# Fitting a nanobody to a helical face of an HdeA/HdeB family protein

A tyrosine sits at the heart of this site on the target, an HdeA/HdeB family protein. It belongs to a helix rich in aromatic side chains, with aliphatic residues beside it and mostly positive charges around the rim. The binder is a nanobody, and both chains are numbered sequentially, without an antibody numbering scheme.

Target sequence: MRKLFWLVGISLVASTSVQAQVELKTYANADGYIDVQKLTCKQLVNTYQEDADFLGVWYSGWYNGLAKKHAINVPRVKENIHQVIVYCKANNDKTIIQAIDAILKSEKKK

Starting nanobody: QLQLVETGGGLVKPGGSLRLSCVVSGFTDHAYIMAWVRQAPGKELEWVSSIDDADDDTYYEDSVKGRFTISTDNAKNTLYLQMSSLKPEDTAVYYCARIDLKEALSGKGFAHWGQGTQVTVSS

In silico complex, binder last:
């Protein structure tokens, strides 16, 4: 009985994950539009790095522009984009907006 | 429901000082930016200052730089605007505003506003 318990631990590990990178335009509709409110962490981590950085800059500009933040701290913005990507690798089911919210809340607590 | 209440306005002579407070009540568990915005009589709304809760970076409109200081006390859920070297052109209703990231980027309203507090700078 106790030995069968071990056989069930299949797991998990397998995941595949994707190495195959997807161009950002693959997520667009037929007219070339992406609804950035609906983009997911899975989509972010599966696109090329330069597209992930492009999206990060777009969200940063959108949010900061609402508050008239007309200056950026370049190393901090780059680090925040990196942290969002890392968070998204572990949280594929979240939206990118949810990931950004989590990272910015976490930064304040440090 | 988020509520914002400004206090601390009043009549002050040119060169004087005033500290505005904005007490925030309600849910605060999202990333946000706080701002002060003012409206002089007959004028449009004018952004004054912002503070980002995530990193405490502060931003000021050019005409108030060096005279006004924005700050927060998160333990009291309060935003401040310390105003000094006040001029007649600073006369306005001052509003505090909060821009929550999730609400702003989801299309659910741009910001939460208080009712405003009057600042009058006059001889």
């Amino acid at each position: 009985m106790r030995k069968l318990f071990w056989l069930v631990g299949i797991s998990l590990v397998a995941s595949t994950s994707v190495q195959a990178q997807v161009e950002l335009k693959t997520y667009a509709n037929a007219d070339g539009y992406i609804d950035v409110q609906k983009l997911t962490c899975k989509q972010l981590v599966n696109t090329y790095q330069e597209d992930a950085d492009f999206l990060g800059v777009w969200y940063s500009g959108w949010y900061n522009g609402l508050a008239k933040k007309h200056a950026i701290n370049v190393p901090r913005v780059k680090e925040n984009i990196h942290q969002v990507i890392v968070y998204c690798k572990a949280n594929n089911d979240k939206t990118i907006i949810q990931a950004i919210d989590a990272i910015l809340k976490s930064e304040k607590k440090k | 429901q988020l509520q914002l209440v400004e206090t601390g306005g009043g009549l002050v002579k040119p060169g004087g000082s005033l500290r505005l407070s904005c007490v925030v009540s309600g849910f605060t568990d999202h990333a946000y930016i706080m701002a002060w915005v003012r409206q002089a009589p007959g004028k449009e709304l004018e952004w004054v200052s912002s503070i980002d809760d995530a990193d405490d970076d502060t931003y000021y409109e050019d005409s108030v730089k060096g005279r006004f200081t924005i700050s927060t006390d998160n333990a009291k859920n309060t935003l401040y605007l310390q105003m000094s070297s006040l001029k007649p052109e600073d006369t306005a209703v001052y509003y505090c505003a909060r821009i929550d990231l999730k609400e702003a980027l989801s299309g659910k309203g741009f910001a939460h506003w208080g009712q405003g507090t009057q600042v009058t700078v006059s001889s």

All structures and outcomes here are computed, and none has been confirmed by experiment.

The tyrosine is target Y63. At the start, binder I33 in CDR1 rests against it, as do L101 and L105 in CDR3. CDR1 also reaches target D101, L104 and K105, while aspartates in CDR2 pair with target K69, R76 and K108. Each mutant is built on the best design so far and compared with it.

## CDR2 and the basic rim

Benchmarked against the starting design, D55Q/D56L ranks about equally for predicted binding. Binder Q55 still lies against target R76, giving up the salt bridge but also escaping the like charge of target E107. Binder L56 loses the bridge to target K108 and finds no steady partner. These bridges seem to bring little net benefit, and the starting design stays.

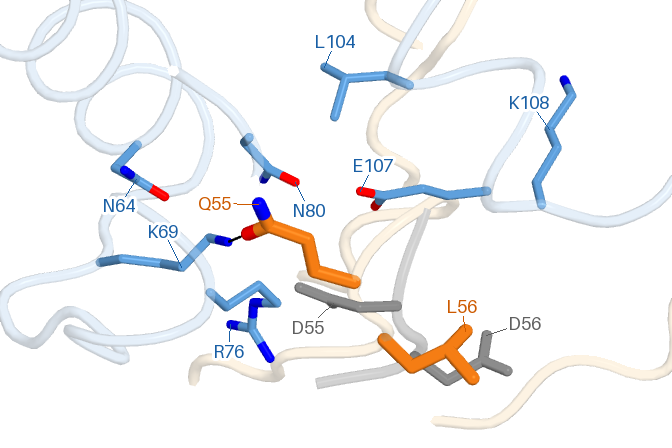
D55Q/D56L, with old side chains in gray, new ones in orange and target residues, including R76, E107 and K108, in blue. Dashes in these pictures mark polar contacts in a single prediction; only those that persist from model to model count as bonds in the text.

The prediction for Y32I/D52H/A54R suggests far poorer binding. Originally, binder Y32 makes a backbone hydrogen bond to target Y63, D52 pairs with target K69, and A54 touches target L104. The mutant cannot be placed reliably, so its contacts are unknown. Removing an acid and adding an arginine may be a poor match for the basic rim.

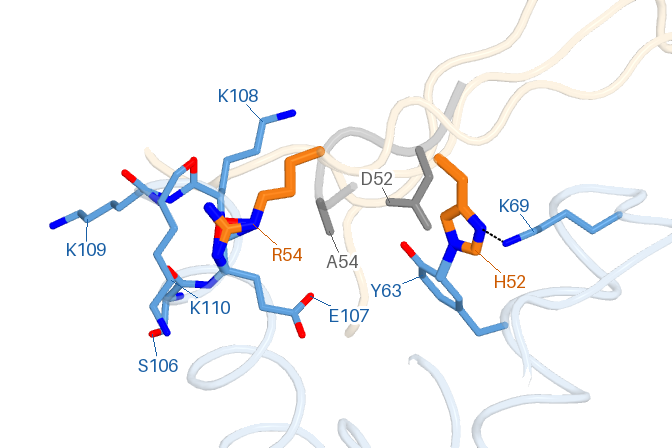
D52H and A54R near target Y63, K69, E107 and K108.

## The hydrophobic center and its neighbors

According to the prediction, A31L/L101Y makes the binder worse at holding the target. Binder A31 normally sits against target L104, and binder L101 against target Y63, I100 and D101. No dependable arrangement emerges for the mutant. The leucine may crowd its site, or the tyrosine hydroxyl may be costly to bury.

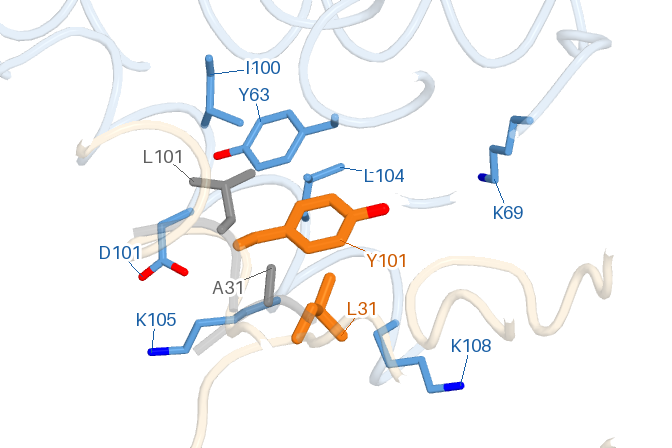
A31L/L101Y with target Y63, I100, D101 and L104.

Computationally, L101K/L105D binds far less favorably than the starting design. The two binder leucines together cover target W62, Y63, I97 and I100, and without them the binding mode is uncertain. A likely reason is that charged groups must shed water to sit on this surface and get little in return.

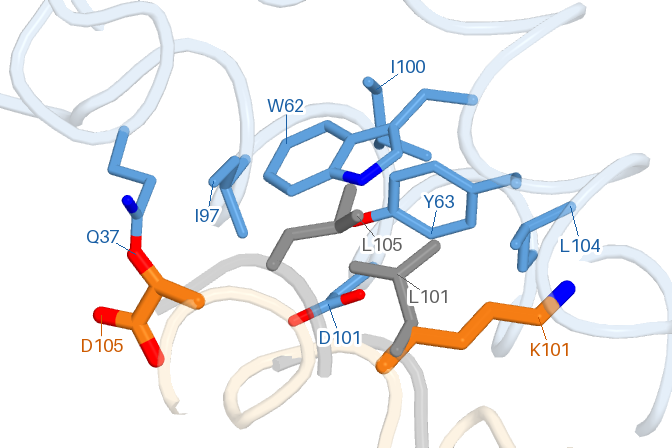
L101K/L105D with target W62, Y63, I97 and I100.

Between D53E/E103K/S106L and the starting design, predicted binding strongly favors the start. Binder D53 has a salt bridge to target K108, E103 has no steady contact, and S106 only grazes target Q37. The mutant has no trustworthy placement, and these sparse contacts do not explain so large a loss.

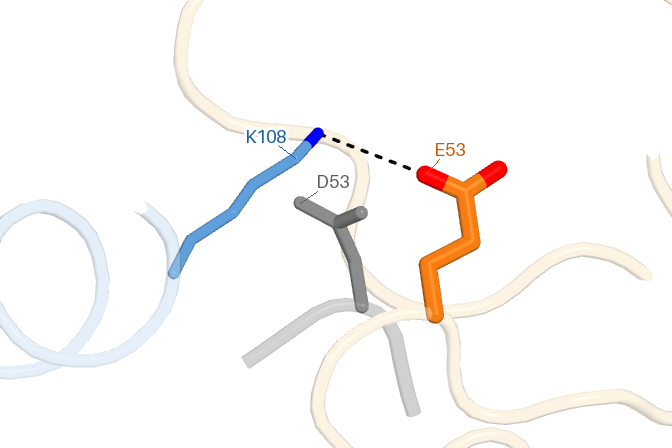
D53E beside target K108.

Set against the starting design, A54S/D56G/L105F ranks higher for predicted binding. Binder F105 keeps the leucine's contacts with target Q37, W62, Y63 and I97 and adds target Y59, plausibly because a broad ring suits this aromatic cluster. Binder S54 stays on target L104 and gains a hydrogen bond to target K108, backbone to backbone. G56 gives up its salt bridge, while binder D55 gains one to target K69 and no longer sits close to target E107. The credit cannot be divided, and all three substitutions are carried forward.

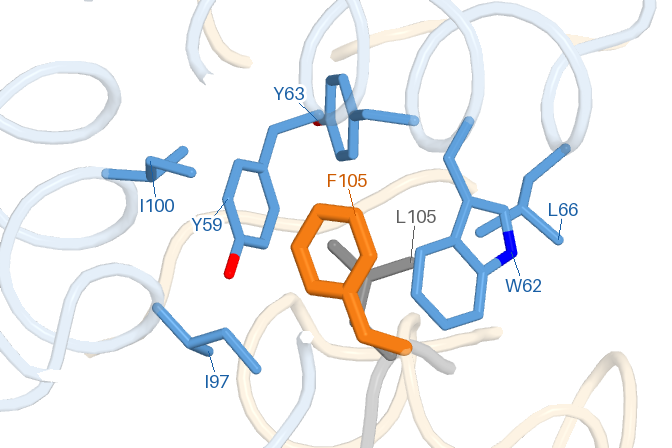
L105F among target Y59, W62, Y63 and I97.

## Where the three loops meet the helices

Modelling H30S/D52S suggests better binding. Binder S30 keeps the hydrogen bond to target D101 without the histidine's packing. Binder S52 trades contacts with target Y63 and a salt bridge to target K69 for a hydrogen bond to that lysine. Binder D57 now pairs with the lysine, and binder A104 meets target Y63. Smaller side chains may let the loops settle more comfortably, and both serines join the best design so far.

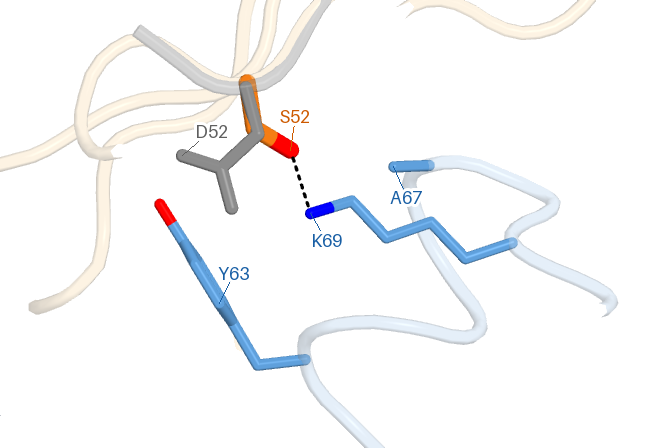
D52S with target Y63, A67 and K69.

A31Y/F110V is predicted to make the binder far worse at holding the target. Binder Y31 spreads from target L104 onto Y63 and K105, and binder V110 still touches target L66. Although binder I33 and I99 gain contacts with target Y63, binder D29 and S30 lose their hydrogen bonds to target K105 and D101, and I33 leaves target L66. The added bulk may displace CDR1, so new contacts need not mean a better fit.

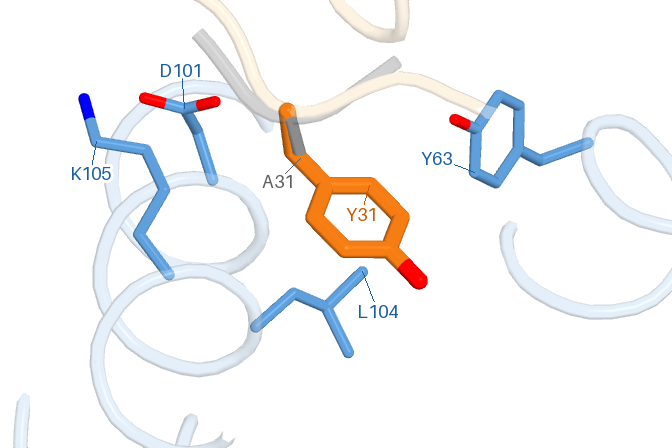
A31Y with target Y63, D101, L104 and K105.

In the computed comparison, S106F/F110M binds much less favorably than the best design so far. Binder F106 lies against target Q37 and I97, where serine had only glancing contact, but M110 hardly reaches target L66, which the phenylalanine covered. The hydrogen bonds from binder D29 and S30 vanish too. A new salt bridge from binder K102 to target D101 apparently cannot compensate.

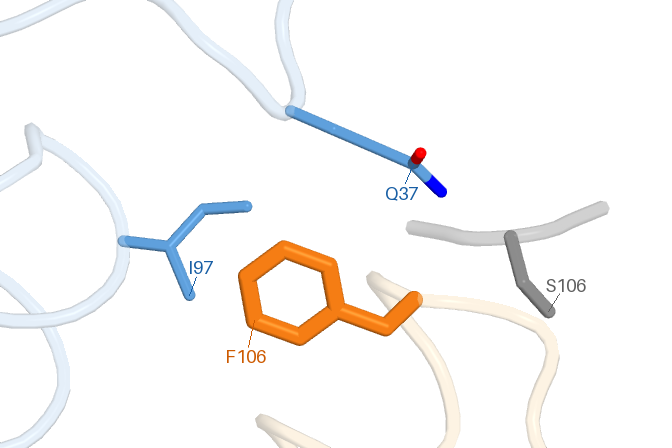
S106F beside target Q37 and I97.

For A104I/F110Y/A111Y versus the best design so far, a large predicted advantage goes to the latter. Binder position 104 shifts from target Y63 to W62 and L66. Binder Y111 hydrogen-bonds to the backbone of target L66, but Y110 has no steady contact and S30 loses its hydrogen bond. Three enlarged side chains may force CDR3 into a less suitable shape.

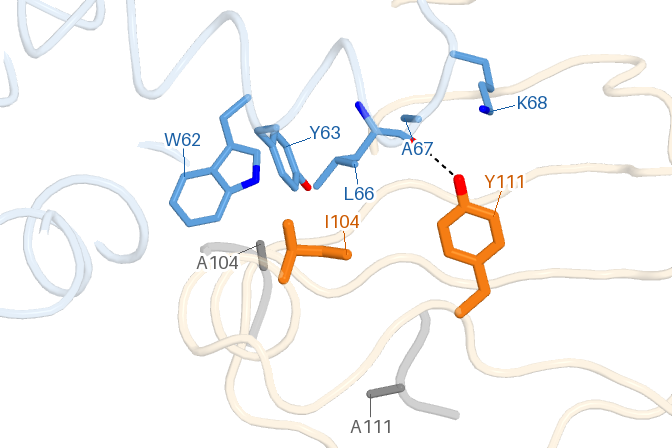
A104I and A111Y near target W62, Y63 and L66.

Benchmarked against the best design so far, D29T/A31L ranks far lower for predicted binding. Binder T29 loses both the salt bridge and the backbone hydrogen bond to target K105. Binder L31 touches target L104, K105 and K108, but neither it nor S30 retains a hydrogen bond to target D101. Extra packing seems a poor exchange for the polar anchors of CDR1.

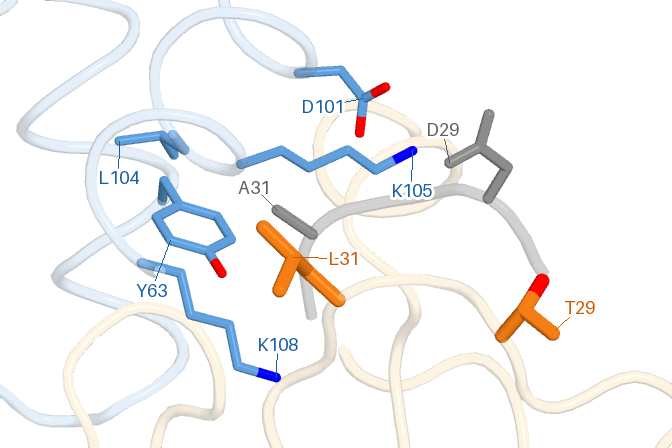
D29T/A31L with target D101, L104, K105 and K108.

The prediction for L101N/F105Q points to far poorer binding. Binder N101 loses target I100 but hydrogen-bonds to target D101, and binder Q105 touches the same residues as the phenylalanine did. Elsewhere, binder D29 loses its backbone hydrogen bond and D57 its bridge to target K69. Since the central neighbors change so little, chemistry probably matters: amides are poor replacements for hydrocarbon on a nonpolar surface.

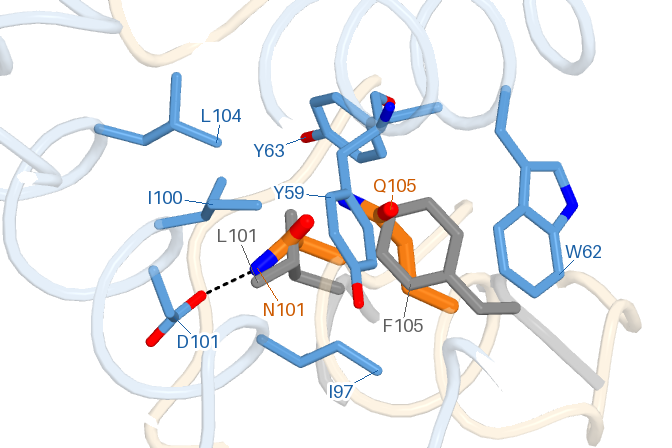
L101N/F105Q with target Y59, W62, Y63, I100 and D101.

According to the prediction, S30H/S54A/F105L leaves the binder far worse at holding the target. It restores starting residues at positions facing target D101, L104 and the aromatic cluster, and yields no reliable complex. Only D52S and D56G remain from the earlier gains, so those two appear insufficient by themselves.

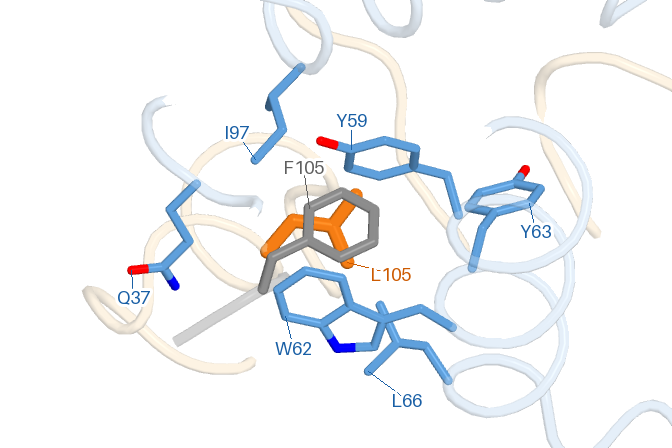
F105L among target Y59, W62, Y63 and I97.

Computationally, S30H/S54A/G107P binds far less favorably than the best design so far. Binder H30 still hydrogen-bonds to target D101, and A54 still rests on target L104. Binder P107 loses a faint contact with target W62, and binder A104 leaves target Y63. These small changes do not explain the size of the drop, though proline may forbid a loop shape that glycine allows.

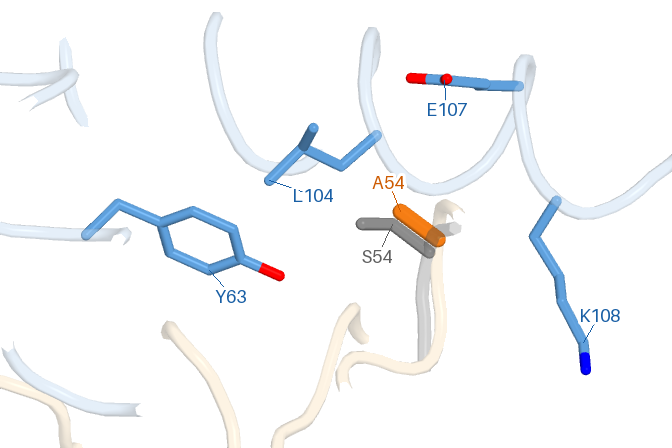
S54A with target Y63, L104, E107 and K108.

## Around target Y63 and D101

Between L101F/K102P and the best design so far, the predicted advantage goes to the mutant. Binder F101 retains target Y63, I100, D101 and L104 and adds I97. Binder P102 rests on target D101, whereas the lysine only brushed target I97. Binder F105 exchanges target Y63 for W58, and binder A104 gains a backbone hydrogen bond to target W62. The ring may fill the space between the helices while proline steadies the loop, and both are carried forward.

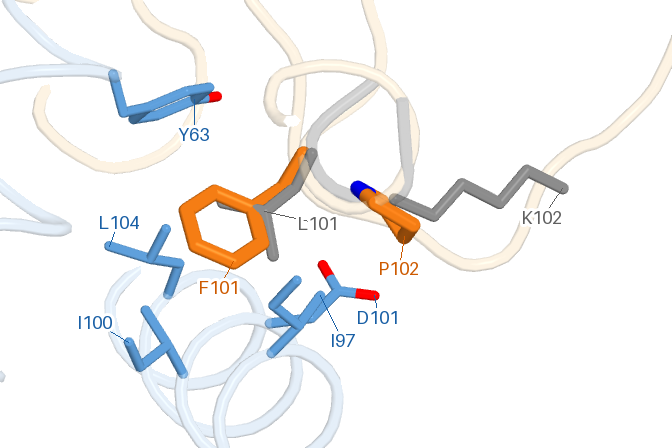
L101F/K102P with target Y63, I97, I100, D101 and L104.

Compared with this new best design, S52Q/S106N ranks about equally for predicted binding. Binder S52 by now scarcely meets target K69, while Q52 hydrogen-bonds to it and lies against both it and target Y63. Binder N106 skims target Q37 just as serine does. The added contacts bring no evident gain, and neither substitution is kept.

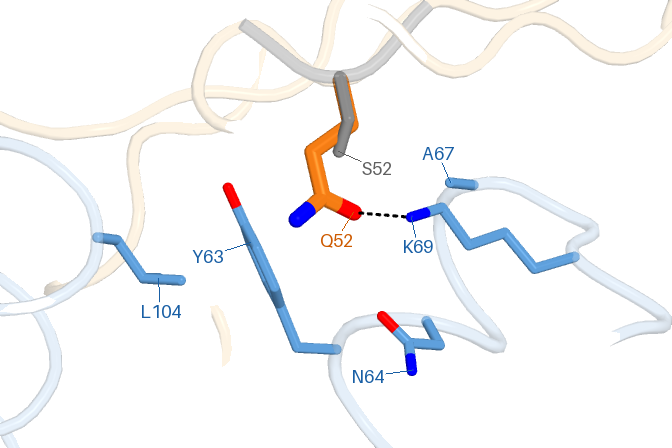
S52Q with target Y63, A67 and K69.

Modelling S30H/F101L/G107P suggests poorer binding. Binder L101 no longer reaches target L104, and P102 comes off target D101. Binder H30 adds packing against target D101 and P107 meets target Q37, apparently without making up the difference. This fits a preference for phenylalanine at binder position 101, although the other two substitutions may share the cost.

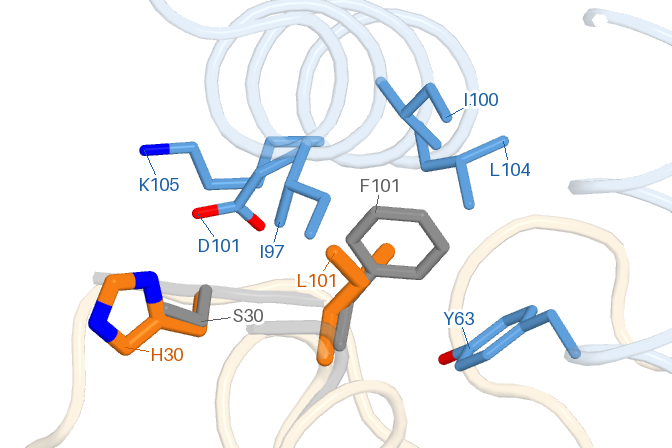
F101L and S30H with target Y63, I97, D101 and L104.

D29Y/S30E is predicted to make the binder far worse at holding the target. Binder D29 ordinarily pairs with target K105, and S30 hydrogen-bonds to target D101. The mutant's placement is uncertain, but removing an attractive charge pair and setting one acid beside another could both hurt.

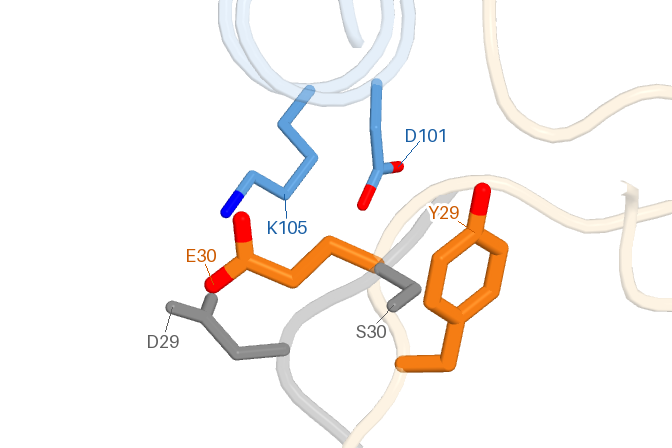
D29Y/S30E laid onto the earlier design's pose, beside target D101 and K105.

In the computed comparison, A31R/F105Y binds far less favorably than the best design so far. Binder A31 fits against target L104, and binder F105 among target W58, Y59, W62 and I97. No convincing complex is found for the mutant. Arginine may be too large for the first site, and a hydroxyl may be unwelcome in the second.

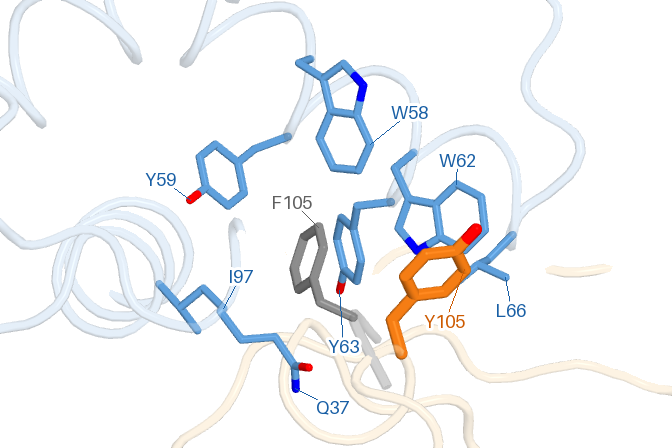
F105Y laid onto the earlier design's pose, among target W58, Y59, W62 and I97.

## The whole interface

The best design overall carries H30S/D52S/A54S/D56G/L101F/K102P/L105F. It ranks far above the start for predicted binding, and its interface is modelled with confidence.

Final nanobody: QLQLVETGGGLVKPGGSLRLSCVVSGFTDSAYIMAWVRQAPGKELEWVSSISDSDGDTYYEDSVKGRFTISTDNAKNTLYLQMSSLKPEDTAVYYCARIDFPEAFSGKGFAHWGQGTQVTVSS

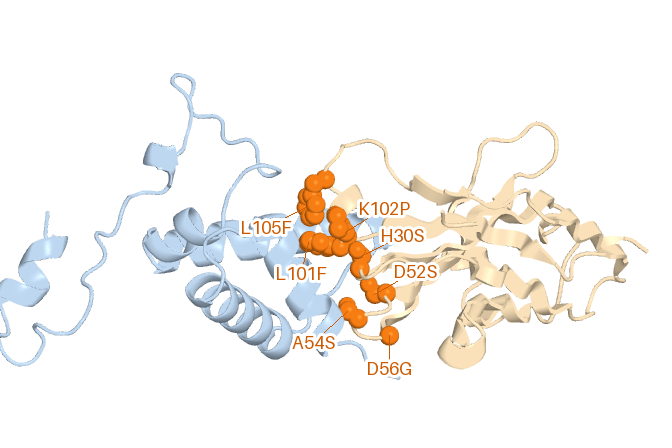
The final complex, with the target in pale blue, the binder in pale orange and side chains that differ from the start as orange spheres.

Every mutant combines substitutions, so preferences at single positions remain inferences. At the center, the predictions favor nonpolar rings: binder F101 against target Y63, I97, I100 and L104, binder F105 against target W58, Y59, W62 and I97, and binder F110 on target L66. Binder I33, I99, P102 and A104 supply supporting contacts.

Around that center, they favor compact side chains and well-placed acids. Binder D29, S30 and A31 hold target K105 and D101, binder S54 rests on target L104, and binder D55 and D57 face the charges of target K69 and R76. Binder position 52 accepts serine or glutamine, and position 56 does not seem to need its charge.

The predictions disfavor mutants that put charged or polar groups, even tyrosine, at binder positions 101 or 105, enlarge A31, replace D29 or F110, or put proline at 107. They also argue against adding bulk at the expense of the hydrogen bonds that anchor CDR1.